# Designing a minibinder for a Panacea domain-containing protein

The target is a Panacea domain-containing protein from an unclassified Psychrobacter.

Target sequence: MTTSAKVIANAFIERSHAESKPLSNMQLQKLVYIANGFCLALLDKPLYYEETYAWTYGPLIKPLYSSLMSYGSNNITSTIPISPYEDRIDLNEEKIINYVWSKYSDMSAYKLSDLTHQAGTPWDITWRNNDYGMIDNNVIADYYKTLINVITQQSN

Starting binder: MPRFESRQERLDYIFDALMRAAELGSGEPSDFDDLIALLSEDGDESEESFEERYRREFEERFLGRR

The predicted pose of the binder on its target:
Amino acid sequence: MTTSAKVIANAFIERSHAESKPLSNMQLQKLVYIANGFCLALLDKPLYYEETYAWTYGPLIKPLYSSLMSYGSNNITSTIPISPYEDRIDLNEEKIINYVWSKYSDMSAYKLSDLTHQAGTPWDITWRNNDYGMIDNNVIADYYKTLINVITQQSN
Amino acid sequence: MPRFESRQERLDYIFDALMRAAELGSGEPSDFDDLIALLSEDGDESEESFEERYRREFEERFLGRR
Repeated sequence: MTTSAKVIANAFIERSHAESKPLSNMQLQKLVYIANGFCLALLDKPLYYEETYAWTYGPLIKPLYSSLMSYGSNNITSTIPISPYEDRIDLNEEKIINYVWSKYSDMSAYKLSDLTHQAGTPWDITWRNNDYGMIDNNVIADYYKTLINVITQQSN
Repeated sequence: MPRFESRQERLDYIFDALMRAAELGSGEPSDFDDLIALLSEDGDESEESFEERYRREFEERFLGRR
């Protein structure tokens, strides 16, 4: 079963604490979104059940953003309270989160925003058709499948 | 593409390739970090300023404060 974006965010917050690498609300939005892209592409299912929307500065997961608004621009210091009924992350989802952390955790909120709303991204496709619209998971999956092919060819 | 005996074996191969790619590219300063410094040349485009604009837009659009 698919879990909350807050559970996914907590997995990143835990890594932030373990490695002493601070995260802001905006960084976390993008990391969770990117992890969803790899999950859709590799596991053929969404990583979280919340909808992702196109906003001026890139993809946004509204309930996750709201949960962390009190931090403002400050670094996140605590995990988000989670209902005991939320599903847990499985092993393949954990591997995706590890990869995303390894590649993207050092990037600023500005860099992550830029990467996720460039021309041709799922954000761009959505924005051009209906600004502030919901980003279709199939569009995300197609983009990240292409990205994975490029990444894995470069590692050869 | 190597042949795999299971879906999980294929996934593990891909995860290993992804992690290797991240390790090869993860140790150097990014040209994008330099660009971010340049985009802050007026001194006003901080991460805090960026977050403030995003928060204001969220409040206006999500919470109906237009």

All structures and outcomes here come from computation, not from measurement.

## Round 1: E41P+D44P

The binder is changed by E41P+D44P, and predicted binding improves. Neither loop residue previously holds a steady contact. Now P44 packs against target Y110, and P41 grazes target Y110 and K111. In binder helix 2, F32 gains target Y143 and L147, while I36 gains target L115. Proline restricts the backbone and may steady the loop, but neither mutation can be credited alone. This variant becomes the parent sequence.

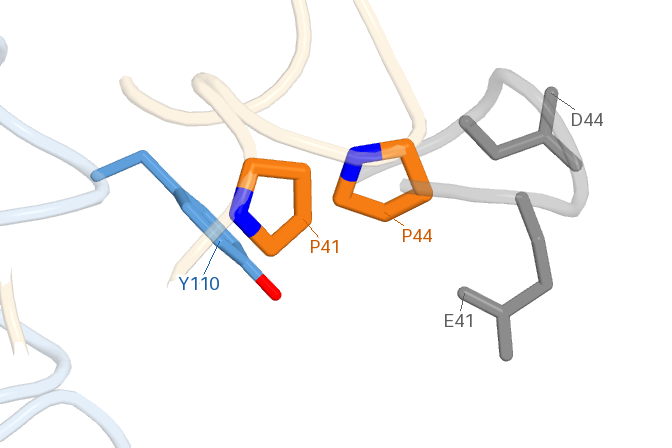
E41P+D44P near target Y110, with the old binder overlaid on the new pose; old side chains are gray, new ones orange and target residues blue. Here and below, any dashes link polar atoms that lie close in one sampled model; only those that persist from model to model count as bonds in the text.

## Round 2: R55E

The R55E change is predicted to hurt binding. This helix 3 position keeps its backbone hydrogen bond to target Y65 and its packing on target M69. The helix 2 contacts gained in round 1 disappear, though nothing local explains why.

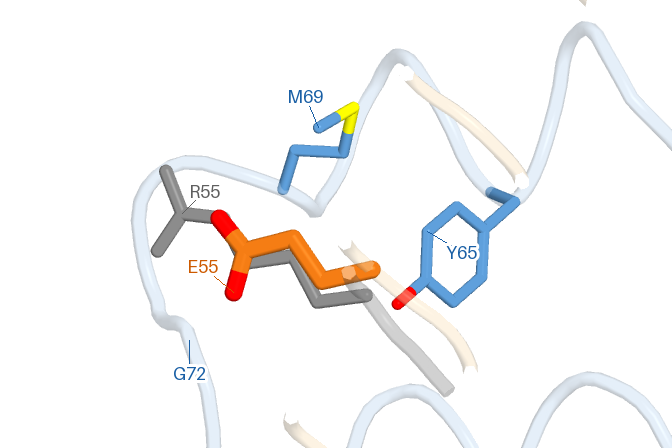
R55E with target Y65, M69 and G72.

## Round 3: L18N

In this model, L18N appears to leave the binder far worse at binding, with no reliable bound structure. In the parent sequence, L18 of helix 1 rests against target Y99 and I151. Polar asparagine is probably a poor match for that hydrophobic patch.

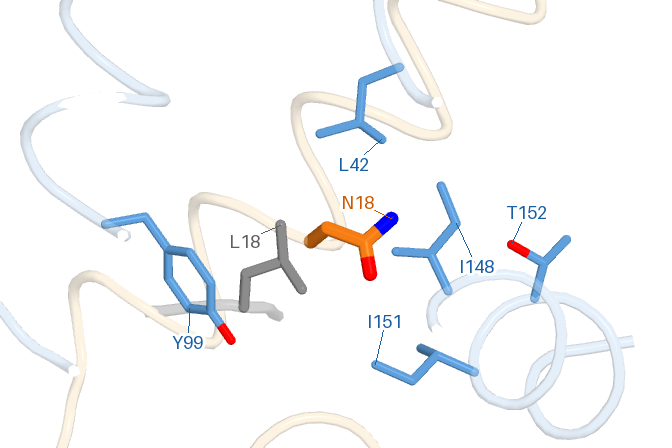
L18N with target L42, Y99, I148, I151 and T152.

## Round 4: D33E

The binder is changed by D33E, with no net effect on predicted binding. Both acids, in helix 2, hydrogen-bond to target Y104 and pack against it and L115. The longer glutamate also reaches target Y143 and L147, while binder R53 loses its hydrogen bond to target Y57. Extra contacts need not bring a gain, and the parent sequence stays.

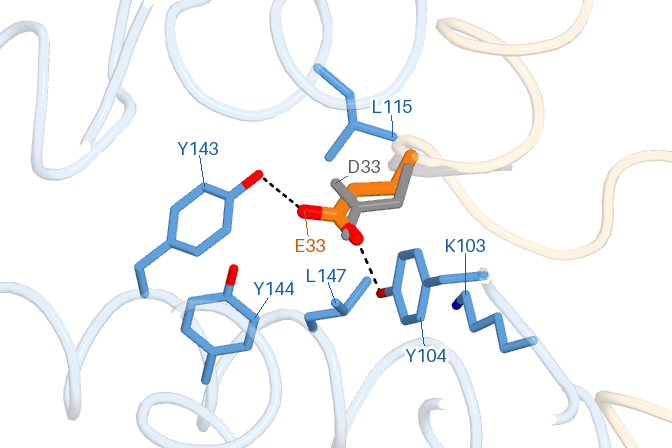
D33E with target K103, Y104, L115, Y143, Y144 and L147.

## Round 5: L18I

The L18I change hurts predicted binding. Isoleucine still touches target Y99 and I151, but the helix 2 contacts from round 1 are lost. Hydrophobicity alone seems insufficient here: isoleucine branches nearer the backbone and may fit this helical site less well than leucine.

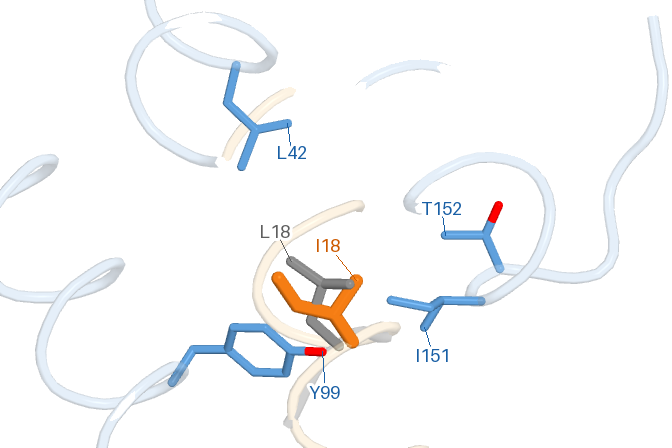
L18I with target L42, Y99, I151 and T152.

## Round 6: E57R

In this model, E57R appears to make a poorer binder. The helix 3 glutamate packs against target W55 and hydrogen-bonds to target T56 and Y132, whereas arginine settles on no partner. The site probably favors a carboxylate that can accept hydrogen bonds.

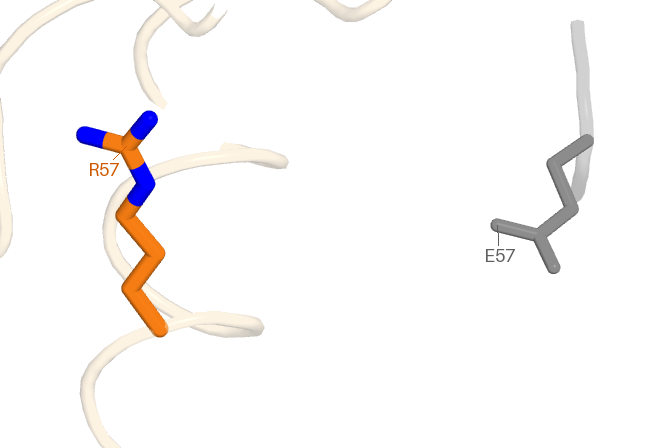
E57R, with the old binder overlaid on the new pose and no target residue near enough to draw.

## Round 7: R7I

The binder is changed by R7I, and predicted binding suffers. R7, in helix 1, forms a salt bridge with target D44 and a hydrogen bond to the backbone of target L42. Isoleucine can supply neither and makes no lasting contact, which plausibly explains the decline.

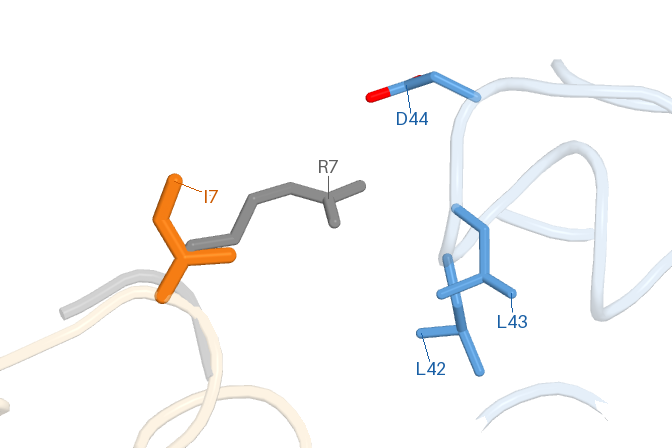
R7I with target L42, L43 and D44.

## Round 8: E47G+R53L

The E47G+R53L change is expected to hurt binding. Glycine removes the hydrogen bond from the binder's loop to the backbone of target A109. In helix 3, leucine packs against target Y57 where arginine donated a hydrogen bond. Two polar links go at once, so this round cannot apportion the cost.

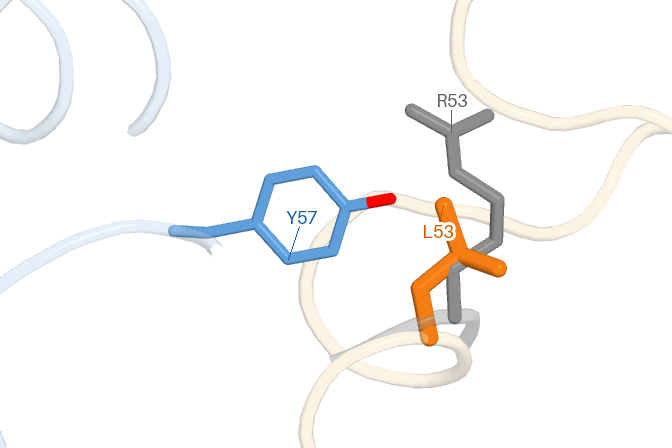
The R53L mutation with target Y57.

## Round 9: R7P

In this model, R7P appears to weaken binding. Like isoleucine, proline loses the links to target L42 and D44, and it may also disturb helix 1. Two different replacements now suggest that the arginine's polar contacts matter.

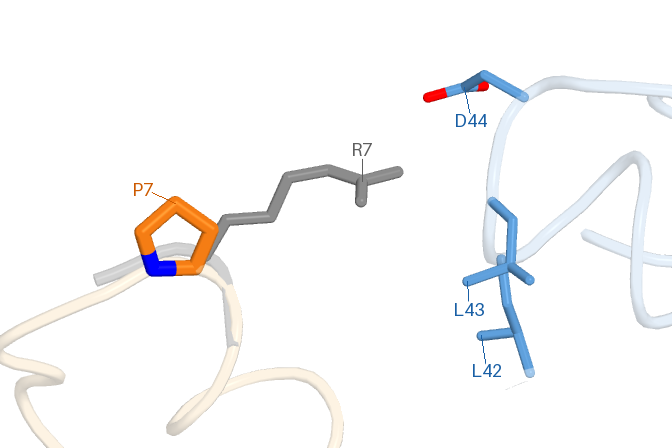
R7P with target L42, L43 and D44.

## Round 10: Y54M

The binder is changed by Y54M, and predicted binding stays about level. At this helix 3 position, methionine preserves packing with target M26, W55, Y57 and L60. It gives up the contact with target Y65 and the hydrogen bond to target K30, so both look dispensable. The parent sequence keeps tyrosine.

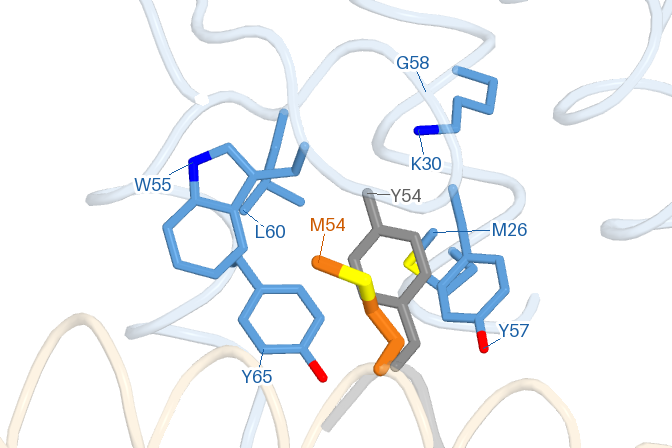
Y54M with target M26, K30, W55, Y57, G58, L60 and Y65.

## Round 11: L18K+A22F

The L18K+A22F change is predicted to hurt binding severely, and no dependable complex emerges. Lysine brings a charge to the patch formed by target Y99 and I151. Phenylalanine adds bulk where A22, also in helix 1, lies against target Y99 and K103. Round 3 makes the lysine suspect, but either mutation could be responsible.

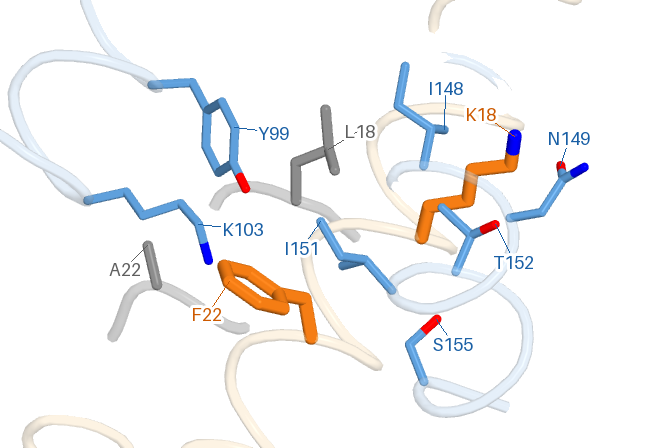
L18K+A22F overlaid on the earlier design's pose, near target Y99, K103, I148, N149, I151, T152 and S155.

## Round 12: S40Y

In this model, S40Y appears to leave the binder less able to bind. The loop serine packs against target K111 and hydrogen-bonds to target D114. Tyrosine only brushes target Y110 and D114, probably because its ring carries the hydroxyl too far out to replace serine's.

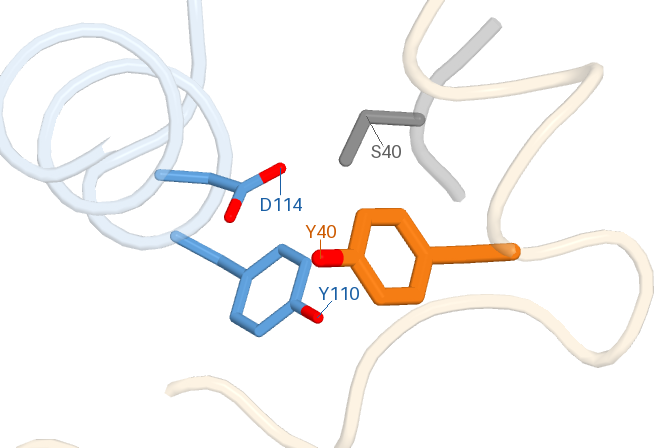
S40Y near target Y110 and D114, with the old binder overlaid on the new pose.

## Round 13: E48T

The binder is changed by E48T, with little consequence for predicted binding. In this loop, threonine packs against target S73, which glutamate only skims, and binder E47 gains a hydrogen bond to target S108. The position seems tolerant, and the parent sequence is unchanged.

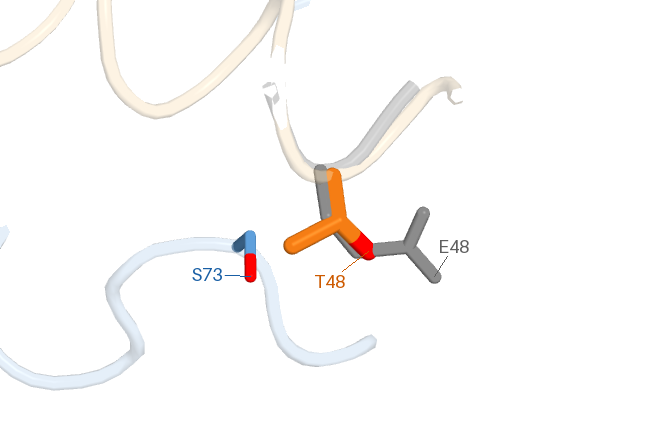
E48T with target S73.

## Round 14: R7P+Y54W

The R7P+Y54W change lowers predicted binding. Proline again forfeits target L42 and D44. Tryptophan keeps most of tyrosine's packing, but loses target Y65 and touches target K30 without a hydrogen bond. Since R7P is unfavorable alone, the result says little about tryptophan.

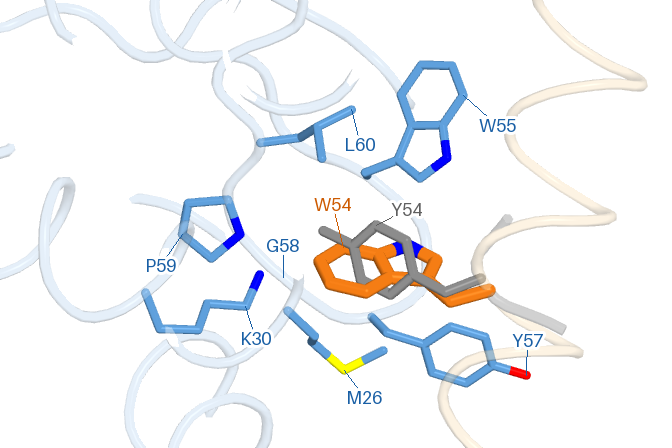
The Y54W mutation with target M26, K30, W55, Y57, G58, P59 and L60.

## Round 15: Y54A

In this model, Y54A appears to make a better binder. Alanine still touches target M26, W55 and Y57, while giving up K30, L60 and Y65. Nearby, binder E51 gains packing on target S24 and a hydrogen bond to the backbone of target M26. A small, helix-favoring residue may let helix 3 seat better, which the still bulky methionine would not allow.

Binder F32 loses target Y143 and L147 here too, so that recurring loss cannot by itself explain the earlier declines. Y54A joins the parent sequence.

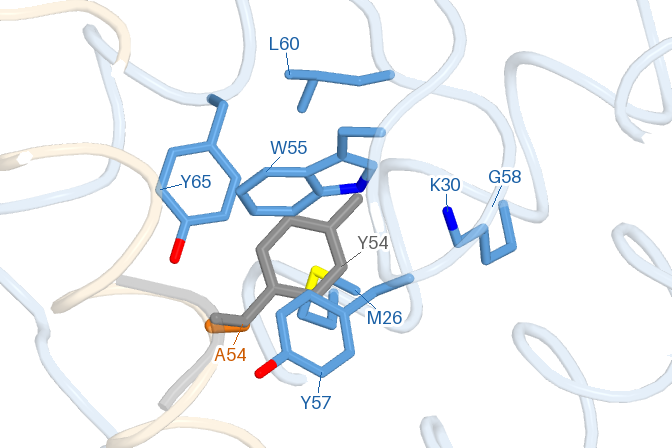
Y54A with target M26, K30, W55, Y57, G58, L60 and Y65.

## Round 16: R53L

The binder is changed by R53L alone, and predicted binding holds steady. Arginine now makes only glancing contact with target Y57, as does leucine. This hints that E47G carried the cost in round 8, although the parent sequence has since changed. R53 is retained.

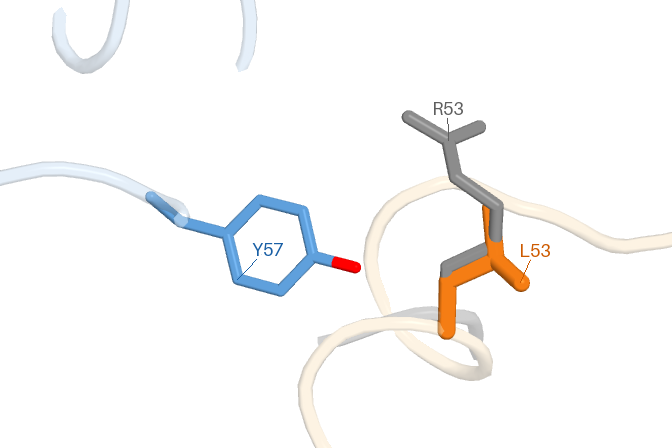
R53L with target Y57.

## Round 17: G43E

The G43E change is predicted to help binding. Glycine scarcely reaches target Y110, whereas glutamate packs against it and may make the loop less flexible. Elsewhere, binder D31 gains a salt bridge with target K103 and packing on L147, and the backbone of binder S30 hydrogen-bonds to target Q154. Some contacts go, including binder E47's bond to target A109, so the benefit may reflect a wider adjustment. G43E is carried forward.

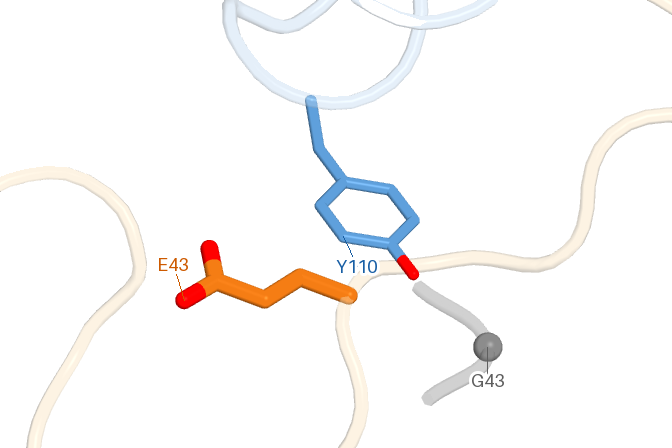
G43E near target Y110, with the old binder overlaid on the new pose.

## Round 18: D33F

In this model, D33F appears to impair binding. Phenylalanine extends the packing to target Y143, Y144 and L147 but cannot hydrogen-bond to target Y104. Neighboring binder F32 loses target Y143, T146 and L147, perhaps displaced by the new ring. Together with the tolerated D33E, this suggests that the Y104 bond is worth keeping.

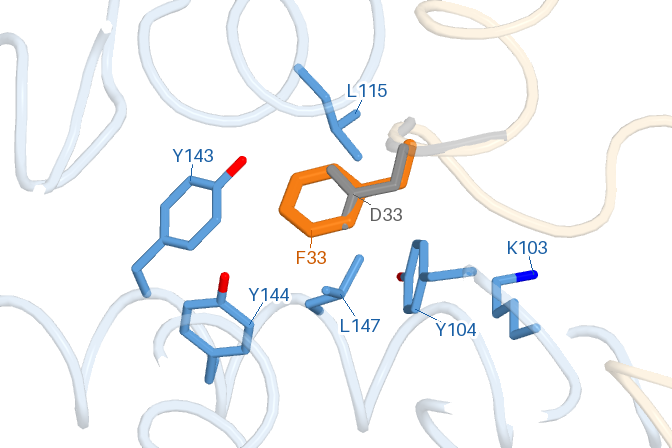
D33F with target K103, Y104, L115, Y143, Y144 and L147.

## Round 19: I36K

The binder is changed by I36K, and predicted binding falls. The helix 2 isoleucine packs against target D114, L115 and Q118. Lysine keeps only L115 and forms no salt bridge with D114, while binder D33 loses target L115. A compact hydrophobic side chain probably fills this space better.

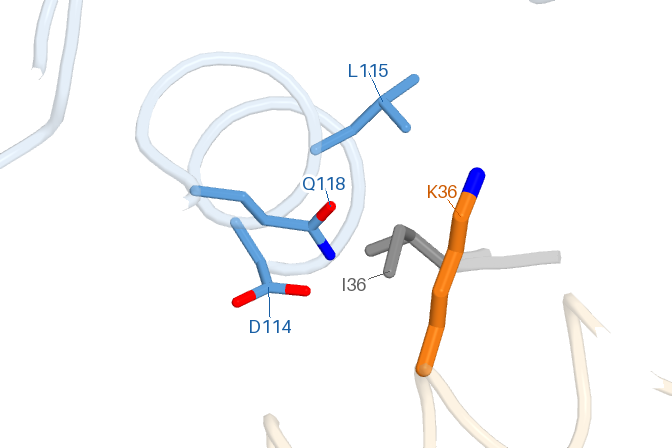
I36K with target D114, L115 and Q118.

## What the target wants from a binder

The best design comes from round 17 and carries E41P+G43E+D44P+Y54A. It is predicted to bind far better than the starting binder, with a confidently modelled interface.

Final binder: MPRFESRQERLDYIFDALMRAAELGSGEPSDFDDLIALLSPDEPESEESFEERARREFEERFLGRR

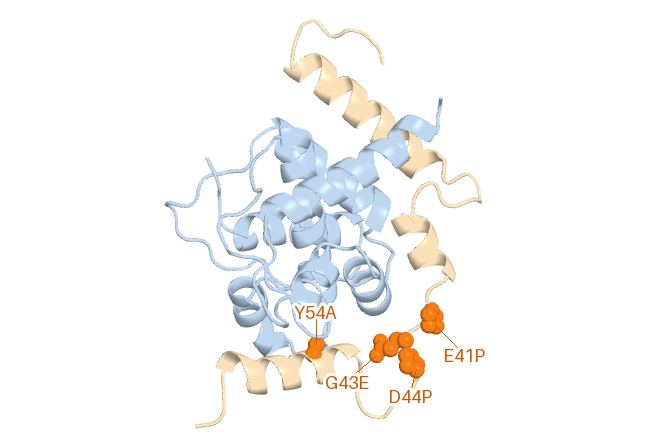
The final complex, with the target pale blue, the binder pale orange and side chains that differ from the start as orange spheres.

On binder helix 1, the predictions favor arginine at 7 for target D44 and the L42 backbone, and leucine at 18 for target Y99 and I151. On helix 2, they favor an acid at 33 for target Y104 and isoleucine at 36 against target L115. In the following loop, they favor serine at 40 for target D114, along with the proline pair and E43 near target Y110. On helix 3, they favor a small residue at 54 and glutamate at 57 for target T56 and Y132.

Binder L11, F15, F32, F50, F58 and F62 also provide broad hydrophobic packing in the model, though none is tested by mutation.

The predictions argue against polar or beta-branched residues at binder position 18, aromatic rings at 33 and 40, lysine at 36, removal of R7, and charge reversal at 55 or 57. Across these rounds, the fit of a side chain appears to matter more than how many target residues it touches.